Side-chain replacements in a minibinder against a YtkA-like domain

The target was a YtkA-like domain-containing protein from Kibdelosporangium.

Target sequence: MVFALWPRSATSATTMTGDSETYRVELTTSPRSGPVTTSLRVTRHDRNPVQLKEVVIDTVMPAMGHAMPQVVATRQDDRFEAQGELFTMGGLWDVSLHLADETVTVQIPVTEGKGSTSRP

Starting minibinder sequence: SLEGVILVLDIFKEMVRRAGLKPKNSSIVLDEEADEYRIVFRFPDHSLTVFAPPYDGADPSPEEVRRLERRYYRDFVRALRRQ

Predicted structure:
Amino acid sequence: MVFALWPRSATSATTMTGDSETYRVELTTSPRSGPVTTSLRVTRHDRNPVQLKEVVIDTVMPAMGHAMPQVVATRQDDRFEAQGELFTMGGLWDVSLHLADETVTVQIPVTEGKGSTSRP
Amino acid sequence: SLEGVILVLDIFKEMVRRAGLKPKNSSIVLDEEADEYRIVFRFPDHSLTVFAPPYDGADPSPEEVRRLERRYYRDFVRALRRQ
């Protein structure tokens, strides 16, 4: 079953979805250690326009009590974008997205290592 | 697919609502190593985690949705029993 394993192993970006009372967030990031590009698409359940200017991102690995510095995603057209390190090692991470006074937390399993960086 | 992820989250959200549960927030992610969805509903003092097979379809018919709902209900019940 080389085809099924090969394509998934070669690409790294993952999209996750979370809901708070007011907002739905679609989070796209690479679940690996090191600097990553993170993109968020935020909508309101009531379909009114989103007026947030930024989304603050916290990550913590609860098993280790390891928290990262906050990363701020700023609005770029129809989404929020951030550059920065979200994860430092493999394991299960809580990613908390602060949407004004509401929070969405996504549990992201991060694979050990840097992900798919080598082709040969 | 994004559409599949959103559909599945909404299916489980409806099951949670029908069970009378009121989570603060919810999320869904594909655990690529396990090839399964991890769906988490967070309450003030605990969380409910559902593990479910991934769905990669797009624009399912109403009948496909009902079939998915029946299959996923078993994963939901299993999660409730493990709580």
């Amino acid at each position: 079953m080389v085809f099924a394993l090969w394509p998934r192993s070669a690409t790294s970006a993952t999209t996750m979805t979370g809901d708070s009372e007011t907002y739905r967030v679609e989070l796209t990031t690479s679940p690996r250690s090191g600097p990553v590009t993170t993109s968020l698409r935020v909508t309101r359940h009531d379909r009114n326009p989103v007026q947030l200017k930024e989304v603050v991102i916290d990550t913590v690995m609860p098993a280790m009590g390891h928290a990262m510095p906050q990363v701020v995603a700023t609005r770029q057209d129809d989404r929020f974008e951030a550059q920065g390190e979200l994860f430092t090692m493999g394991g299960l991470w809580d990613v908390s997205l602060h949407l004004a006074d509401e929070t969405v937390t996504v549990q992201i399993p991060v694979t050990e290592g840097k992900g798919s960086t080598s082709r040969p | 697919s994004l559409e599949g992820v959103i559909l599945v989250l909404d299916i489980f959200k409806e099951m949670v609502r029908r069970a009378g549960l009121k989570p603060k927030n919810s999320s869904i992610v594909l655990d690529e190593e396990a090839d399964e969805y991890r769906i988490v509903f967070r309450f003030p003092d605990h969380s409910l985690t559902v593990f479910a097979p991934p769905y990669d379809g797009a624009d399912p018919s109403p009948e496909e949705v009902r079939r998915l709902e029946r299959r996923y209900y078993r994963d939901f019940v299993r999660a409730l029993r493990r709580q």

All structures and binding effects described here were computed, and none was measured.

The first candidate changed binder Arg42 to Gln. This arginine, on the second strand, formed a salt bridge with target Asp94 and lay against Thr105. The modelled interface deteriorated sharply, and the starting design remained the parent sequence. The candidate could not be placed reliably on the target. Glutamine is shorter and uncharged, so loss of the salt bridge was a likely cause.

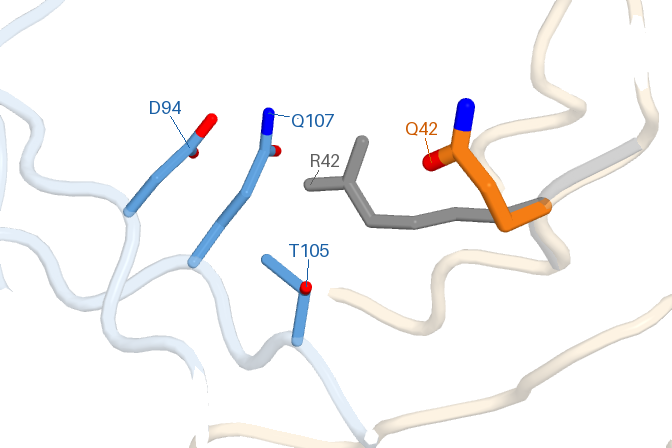
Arg42 to Gln, overlaid on the parent's pose near target Asp94, Thr105 and Gln107, with the old side chain gray, the new one orange and target residues blue. In every panel, a dashed line is a polar contact in that particular model; a bond that most other predictions lack is treated as absent in the text.

In the binder's first helix, Ile6 to Val shortened a side chain that only grazed target Thr17, Arg24 and Glu26. The modelled interface improved, and this candidate became the parent sequence. Valine made the same marginal contacts, which left the gain unexplained.

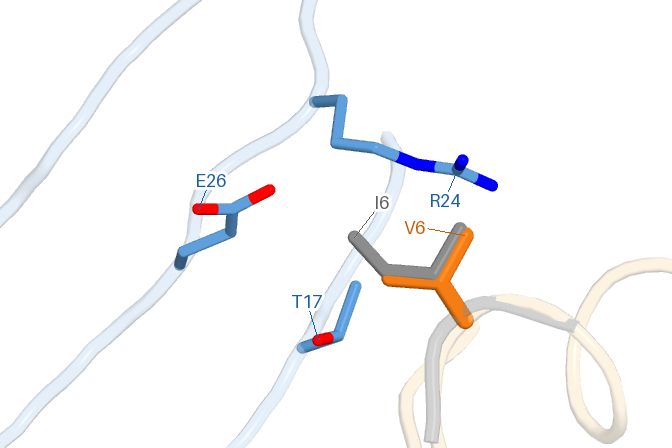
Ile6 to Val, with target Thr17, Arg24 and Glu26.

The adjacent binder replacement, Val5 to Gln, involved a residue in faint contact with target Thr17. An improvement in the modelled interface followed, and Gln5 was carried forward. Glutamine formed a hydrogen bond to the backbone of target Thr15. Its longer, polar side chain probably helped by reaching a backbone group with which valine's side chain could not bond.

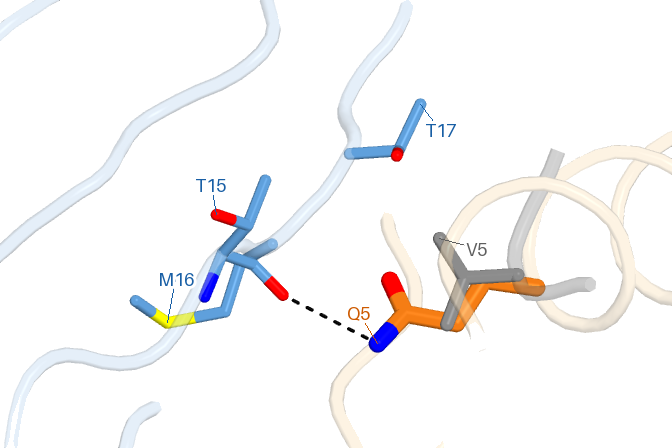
Val5 to Gln, with target Thr15, Met16 and Thr17.

Binder Lys13 to Arg altered a helix residue that formed a salt bridge with target Asp19 while lying near the positive Arg24. The modelled interface deteriorated, and lysine was retained. Arginine kept the salt bridge and the proximity to Arg24 and rested against Asp19, while binder Leu2 gained contact with target Thr15. The contacts gave no clear cause, although the bulkier charged group may have fitted less well beside another arginine.

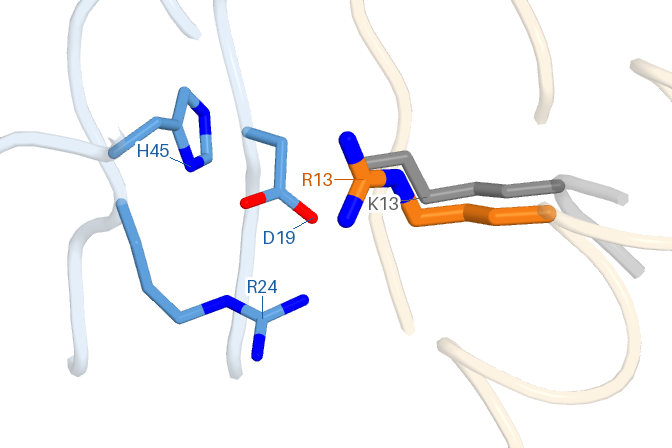
Lys13 to Arg, with target Asp19, Arg24 and His45.

On the binder's first strand, Ser27 hydrogen-bonded to the backbone of target Thr105 and lay against Val106. With Ser27 to Lys, the modelled interface deteriorated severely, and the replacement was dropped. No dependable binding pose emerged. A long side chain lacking serine's hydroxyl probably could neither fit this close approach nor reproduce the hydrogen bond.

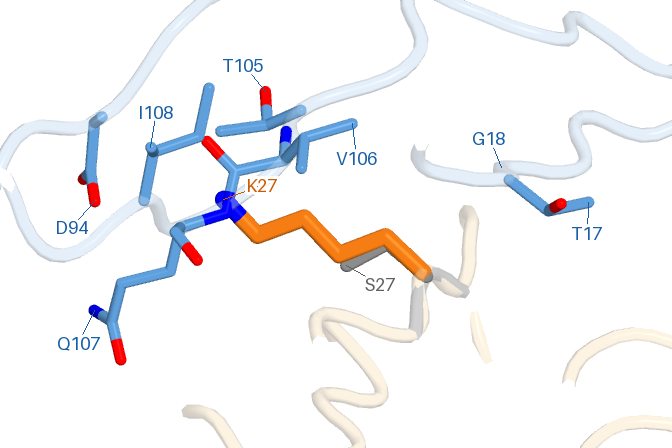
Ser27 to Lys, overlaid on the parent's pose near target Thr105, Val106 and Gln107.

Binder Leu9 to Glu introduced a charge at a helix position that had only brushed target Thr17, Asp19 and Arg24. The deterioration in the modelled interface was large, so the parent sequence stood. Glutamate gained a hydrogen bond to Thr17 and a salt bridge with Arg24, but sat near the negative Asp19. Binder Asp10 moved away from Asp19 and lost its own salt bridge with Arg24, and binder Leu2 shifted from target Glu26 to Thr15. The new acid thus seemed to take over an existing pairing while paying for repulsion and the loss of a hydrophobic side chain.

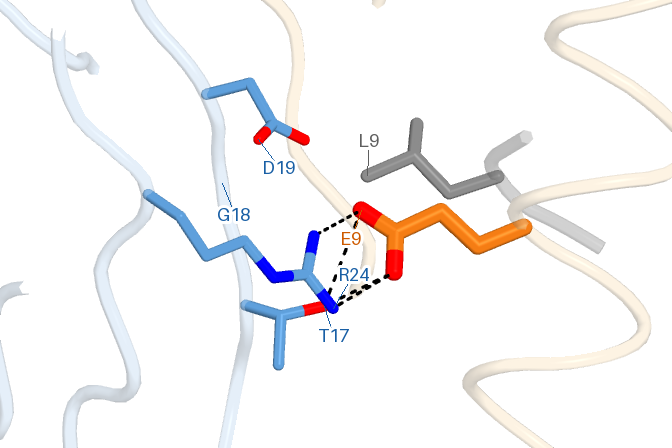
Leu9 to Glu, with target Thr17, Gly18, Asp19 and Arg24.

One candidate combined Lys24 to His and Asn25 to Arg on the binder's first strand. Lys24 had scarcely met target Asp19, Ser20 and Glu21, whereas Asn25 hydrogen-bonded to the backbone of target Thr103 and contacted Val104. Together the replacements caused the modelled interface to deteriorate greatly, and neither was kept. The binder's placement became uncertain. Losing the asparagine's hydrogen bond was a plausible reason, but the two effects could not be separated.

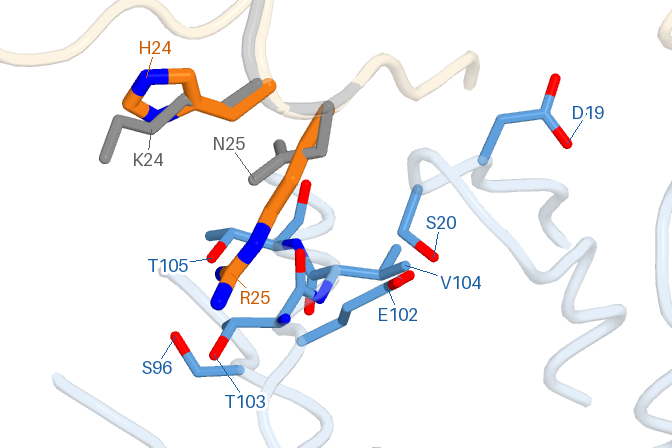
Lys24 to His and Asn25 to Arg, overlaid on the parent's pose near target Asp19, Ser20, Thr103 and Val104.

Binder Val29 to Thr added a hydroxyl to a strand position resting on target Met16. The modelled interface was essentially unchanged, and the parent sequence kept valine. Threonine preserved the Met16 contact and hydrogen-bonded to the backbone of target Gln107, but binder Arg38 lost its hydrogen bond to that residue. The gain and loss may have cancelled.

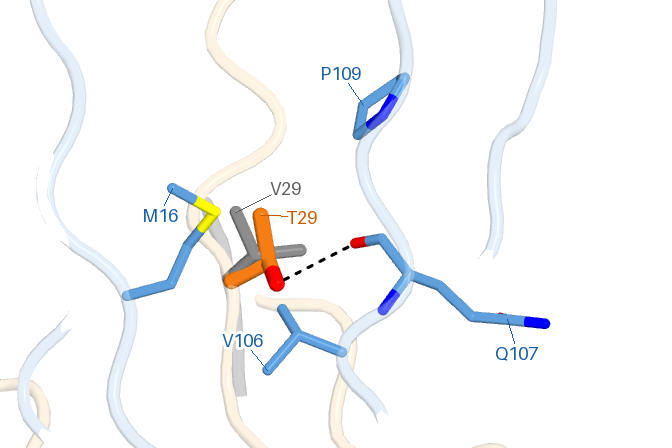
Val29 to Thr, with target Met16, Val106, Gln107 and Pro109.

Ser27 to Leu put a hydrophobic side chain in place of the binder serine that bonded to the target's Thr105 backbone and touched Val106. The modelled interface deteriorated markedly, and serine stayed. Leucine still touched Val106 but lacked the hydrogen bond. Although binder Arg38 gained a bond to the target's Gln107 backbone, packing was lost between binder Asn25, Asp31 and Arg38 and target Val104, Pro109 and Leu92, respectively. As with lysine, extra bulk and the missing hydroxyl probably disturbed the fit of the strand.

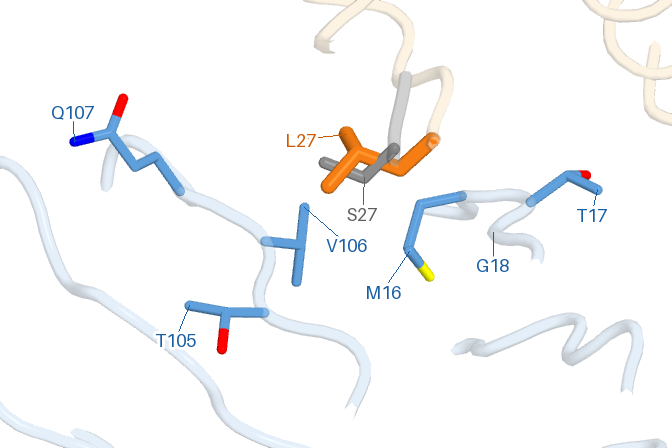
Ser27 to Leu, with target Met16, Thr105, Val106 and Gln107.

Near the binder's amino terminus, Leu2 to Ile reshaped a side chain lying against target Glu26. This made no appreciable difference to the modelled interface and was not adopted. Isoleucine touched both Thr15 and Glu26, binder Gln5 gained a bond to the target's Thr17 backbone, and binder Arg38 lost its bond to target Gln107. The position appeared to accept either isomer.

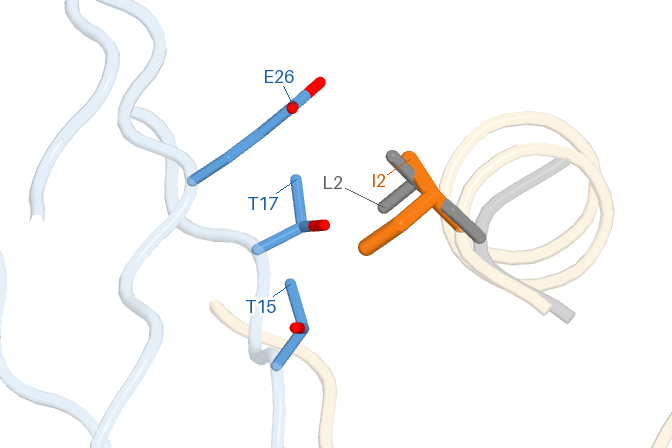
Leu2 to Ile, with target Thr15, Thr17 and Glu26.

Leu9 to Phe was then paired with Val29 to Ala. In the parent sequence, Leu9 lightly touched target Thr17, Asp19 and Arg24, and Val29 rested on target Met16. The modelled interface improved, and both replacements entered the parent sequence. Phenylalanine packed across Thr17, Gly18, Asp19 and Arg24, while alanine maintained the Met16 contact. Elsewhere, binder Gln5 gained a bond to the target's Thr17 backbone, binder Leu2 moved from target Glu26 to Thr15, and binder Arg38 lost its bond to target Gln107. The flat ring may have covered the surface opened up by glycine's lack of a side chain, but neither replacement was tested alone, so neither could be credited.

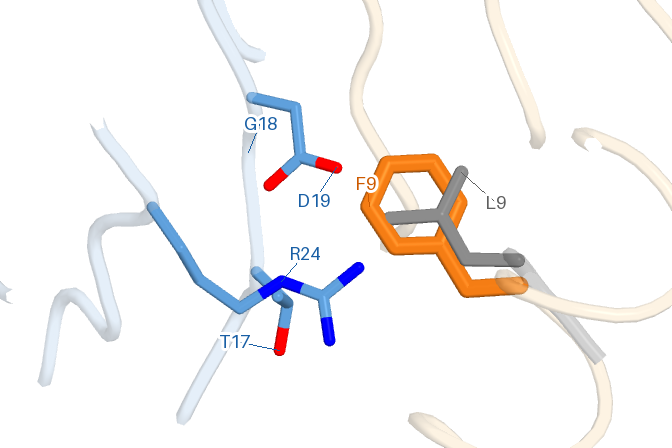
Leu9 to Phe, with target Thr17, Gly18, Asp19 and Arg24.

Binder Phe9 to Tyr added a hydroxyl to the ring covering target Thr17, Gly18, Asp19 and Arg24. The modelled interface held about level, and phenylalanine was retained. Tyrosine hydrogen-bonded to the backbone and side chain of Asp19, but no longer packed against Gly18, and binder Gln5 lost its bonds to Thr17. The new polar contacts apparently did no more than offset those losses.

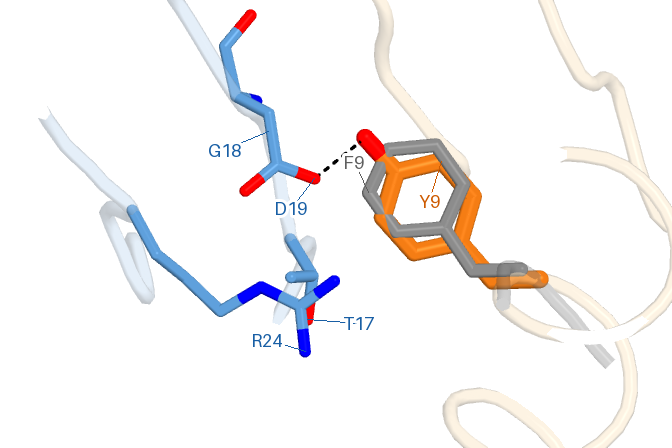
Phe9 to Tyr, with target Thr17, Gly18, Asp19 and Arg24.

Asp31 to Tyr enlarged a residue of the binder's first strand that lay against target Pro109. A large deterioration of the modelled interface resulted, and the candidate was set aside. The binder took a different pose, with tyrosine touching target Pro62 and hydrogen-bonding to Asp94. The ring may have been too large for the original arrangement, although loss of the negative charge could also have mattered.

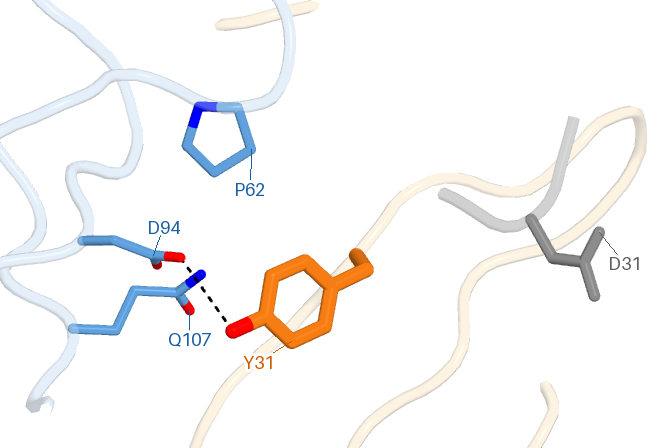
Asp31 to Tyr, with the parent binder overlaid on the new pose near target Pro62, Asp94 and Gln107.

Val6 to Ile restored the binder's original residue where valine made only glancing contact with target Thr17 and Arg24. The modelled interface showed no real change, so Val6 remained. Isoleucine grazed those residues and Glu26. The earlier advantage of valine did not reappear, suggesting that it was modest or depended on the surrounding sequence.

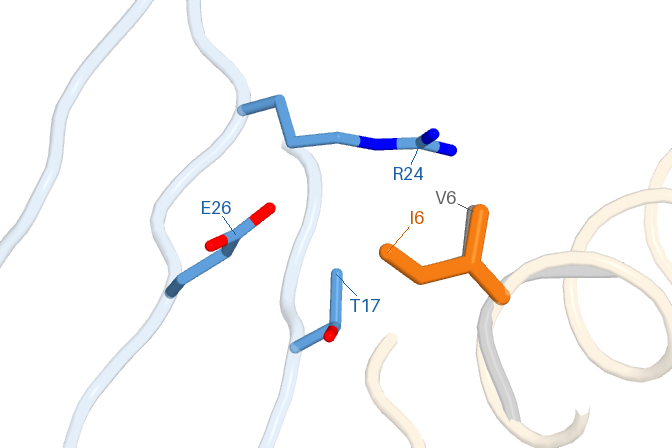
Val6 to Ile, with target Thr17, Arg24 and Glu26.

In a binder loop, Glu33 to Lys reversed the charge of a residue touching target Thr111. The modelled interface neither improved nor deteriorated noticeably, and the parent sequence was kept. Lysine found no persistent partner on the target, which suggested that this peripheral contact contributed little.

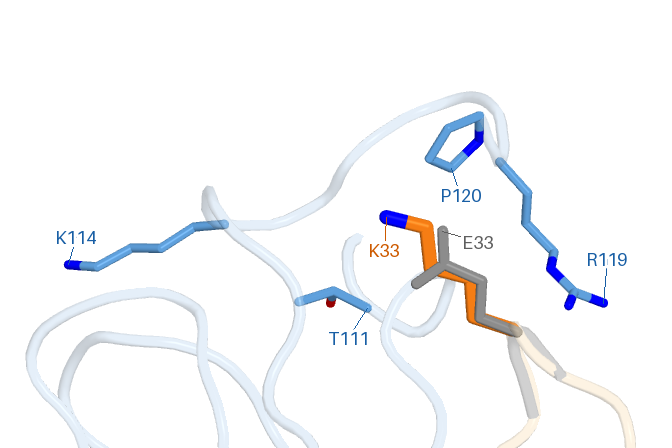
Glu33 to Lys, with target Thr111, Lys114, Arg119 and Pro120.

Binder Arg38 to Phe changed a second-strand residue that lay against target Leu92 and Gln107. Here the modelled interface deteriorated, and arginine was retained. Phenylalanine touched only Gln107. Binder Val40 lost its contact with that residue, and binder Gln5 lost its bond to the target's Thr17 backbone. The rigid ring probably could not span the surface as arginine's long, flexible chain did.

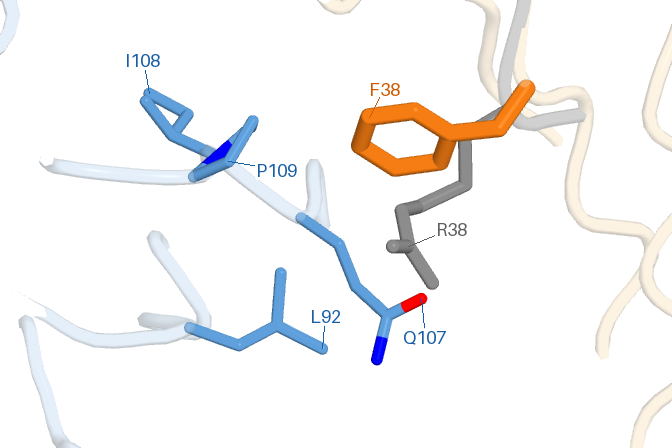
Arg38 to Phe, with target Leu92, Gln107, Ile108 and Pro109.

Ser26 to Ala removed a hydroxyl from a binder strand residue whose backbone hydrogen-bonded to that of target Asp19. The modelled interface stayed much the same, and the replacement was not taken up. Alanine kept the bond, as expected for an interaction made by main-chain atoms.

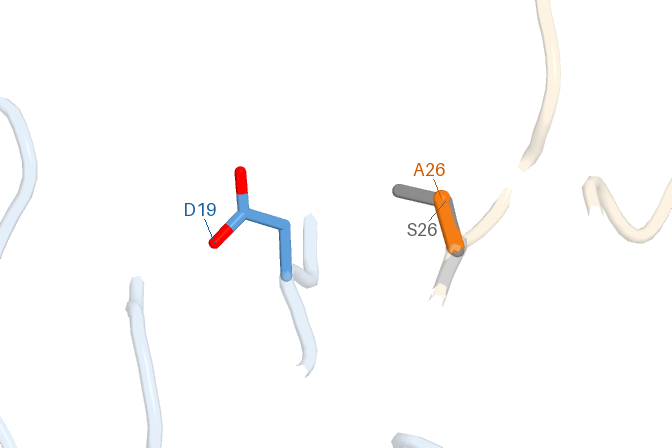
Ser26 to Ala, with target Asp19.

The best design overall was the candidate that introduced Phe9 and Ala29, and it also carried Gln5 and Val6. Its modelled interface was confidently predicted and had improved greatly over that of the starting design.

Final minibinder sequence: SLEGQVLVFDIFKEMVRRAGLKPKNSSIALDEEADEYRIVFRFPDHSLTVFAPPYDGADPSPEEVRRLERRYYRDFVRALRRQ

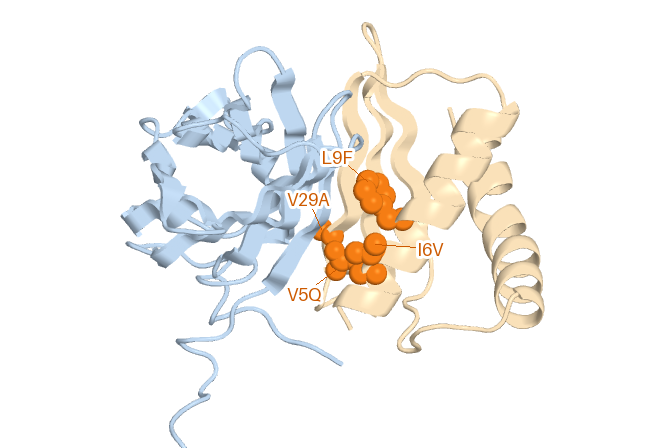
The final complex, with the target pale blue, the binder pale orange and side chains that differ from the starting design as orange spheres.

Overall, the predictions favored a binder whose first strand paired, through the backbone at positions 26 and 28, with target Asp19 and Thr17, while short polar side chains at Asn25 and Ser27 bonded to the target backbone at Thr103 and Thr105. On the binder's second strand, they favored Arg42 opposite target Asp94 and a long, flexible Arg38 across target Leu92 and Gln107. On the helix, they favored Gln5 reaching the target backbone at Thr15 and Thr17, with Asp10 and Lys13 paired to target Arg24 and Asp19. An aromatic ring at binder position 9, either Phe or Tyr, suited the surface around target Thr17, Asp19 and Arg24, though its benefit was seen only together with Ala29.

Binder positions 2, 6, 26, 29 and 33 tolerated the replacements tried. The predictions most strongly disfavored bulky side chains at binder positions 27 and 31, an acid at 9, a neutral glutamine at 42, and His24 combined with Arg25, and they also disfavored Arg13 and Phe38. Added hydrogen bonds or salt bridges brought no predicted benefit when they displaced existing ones.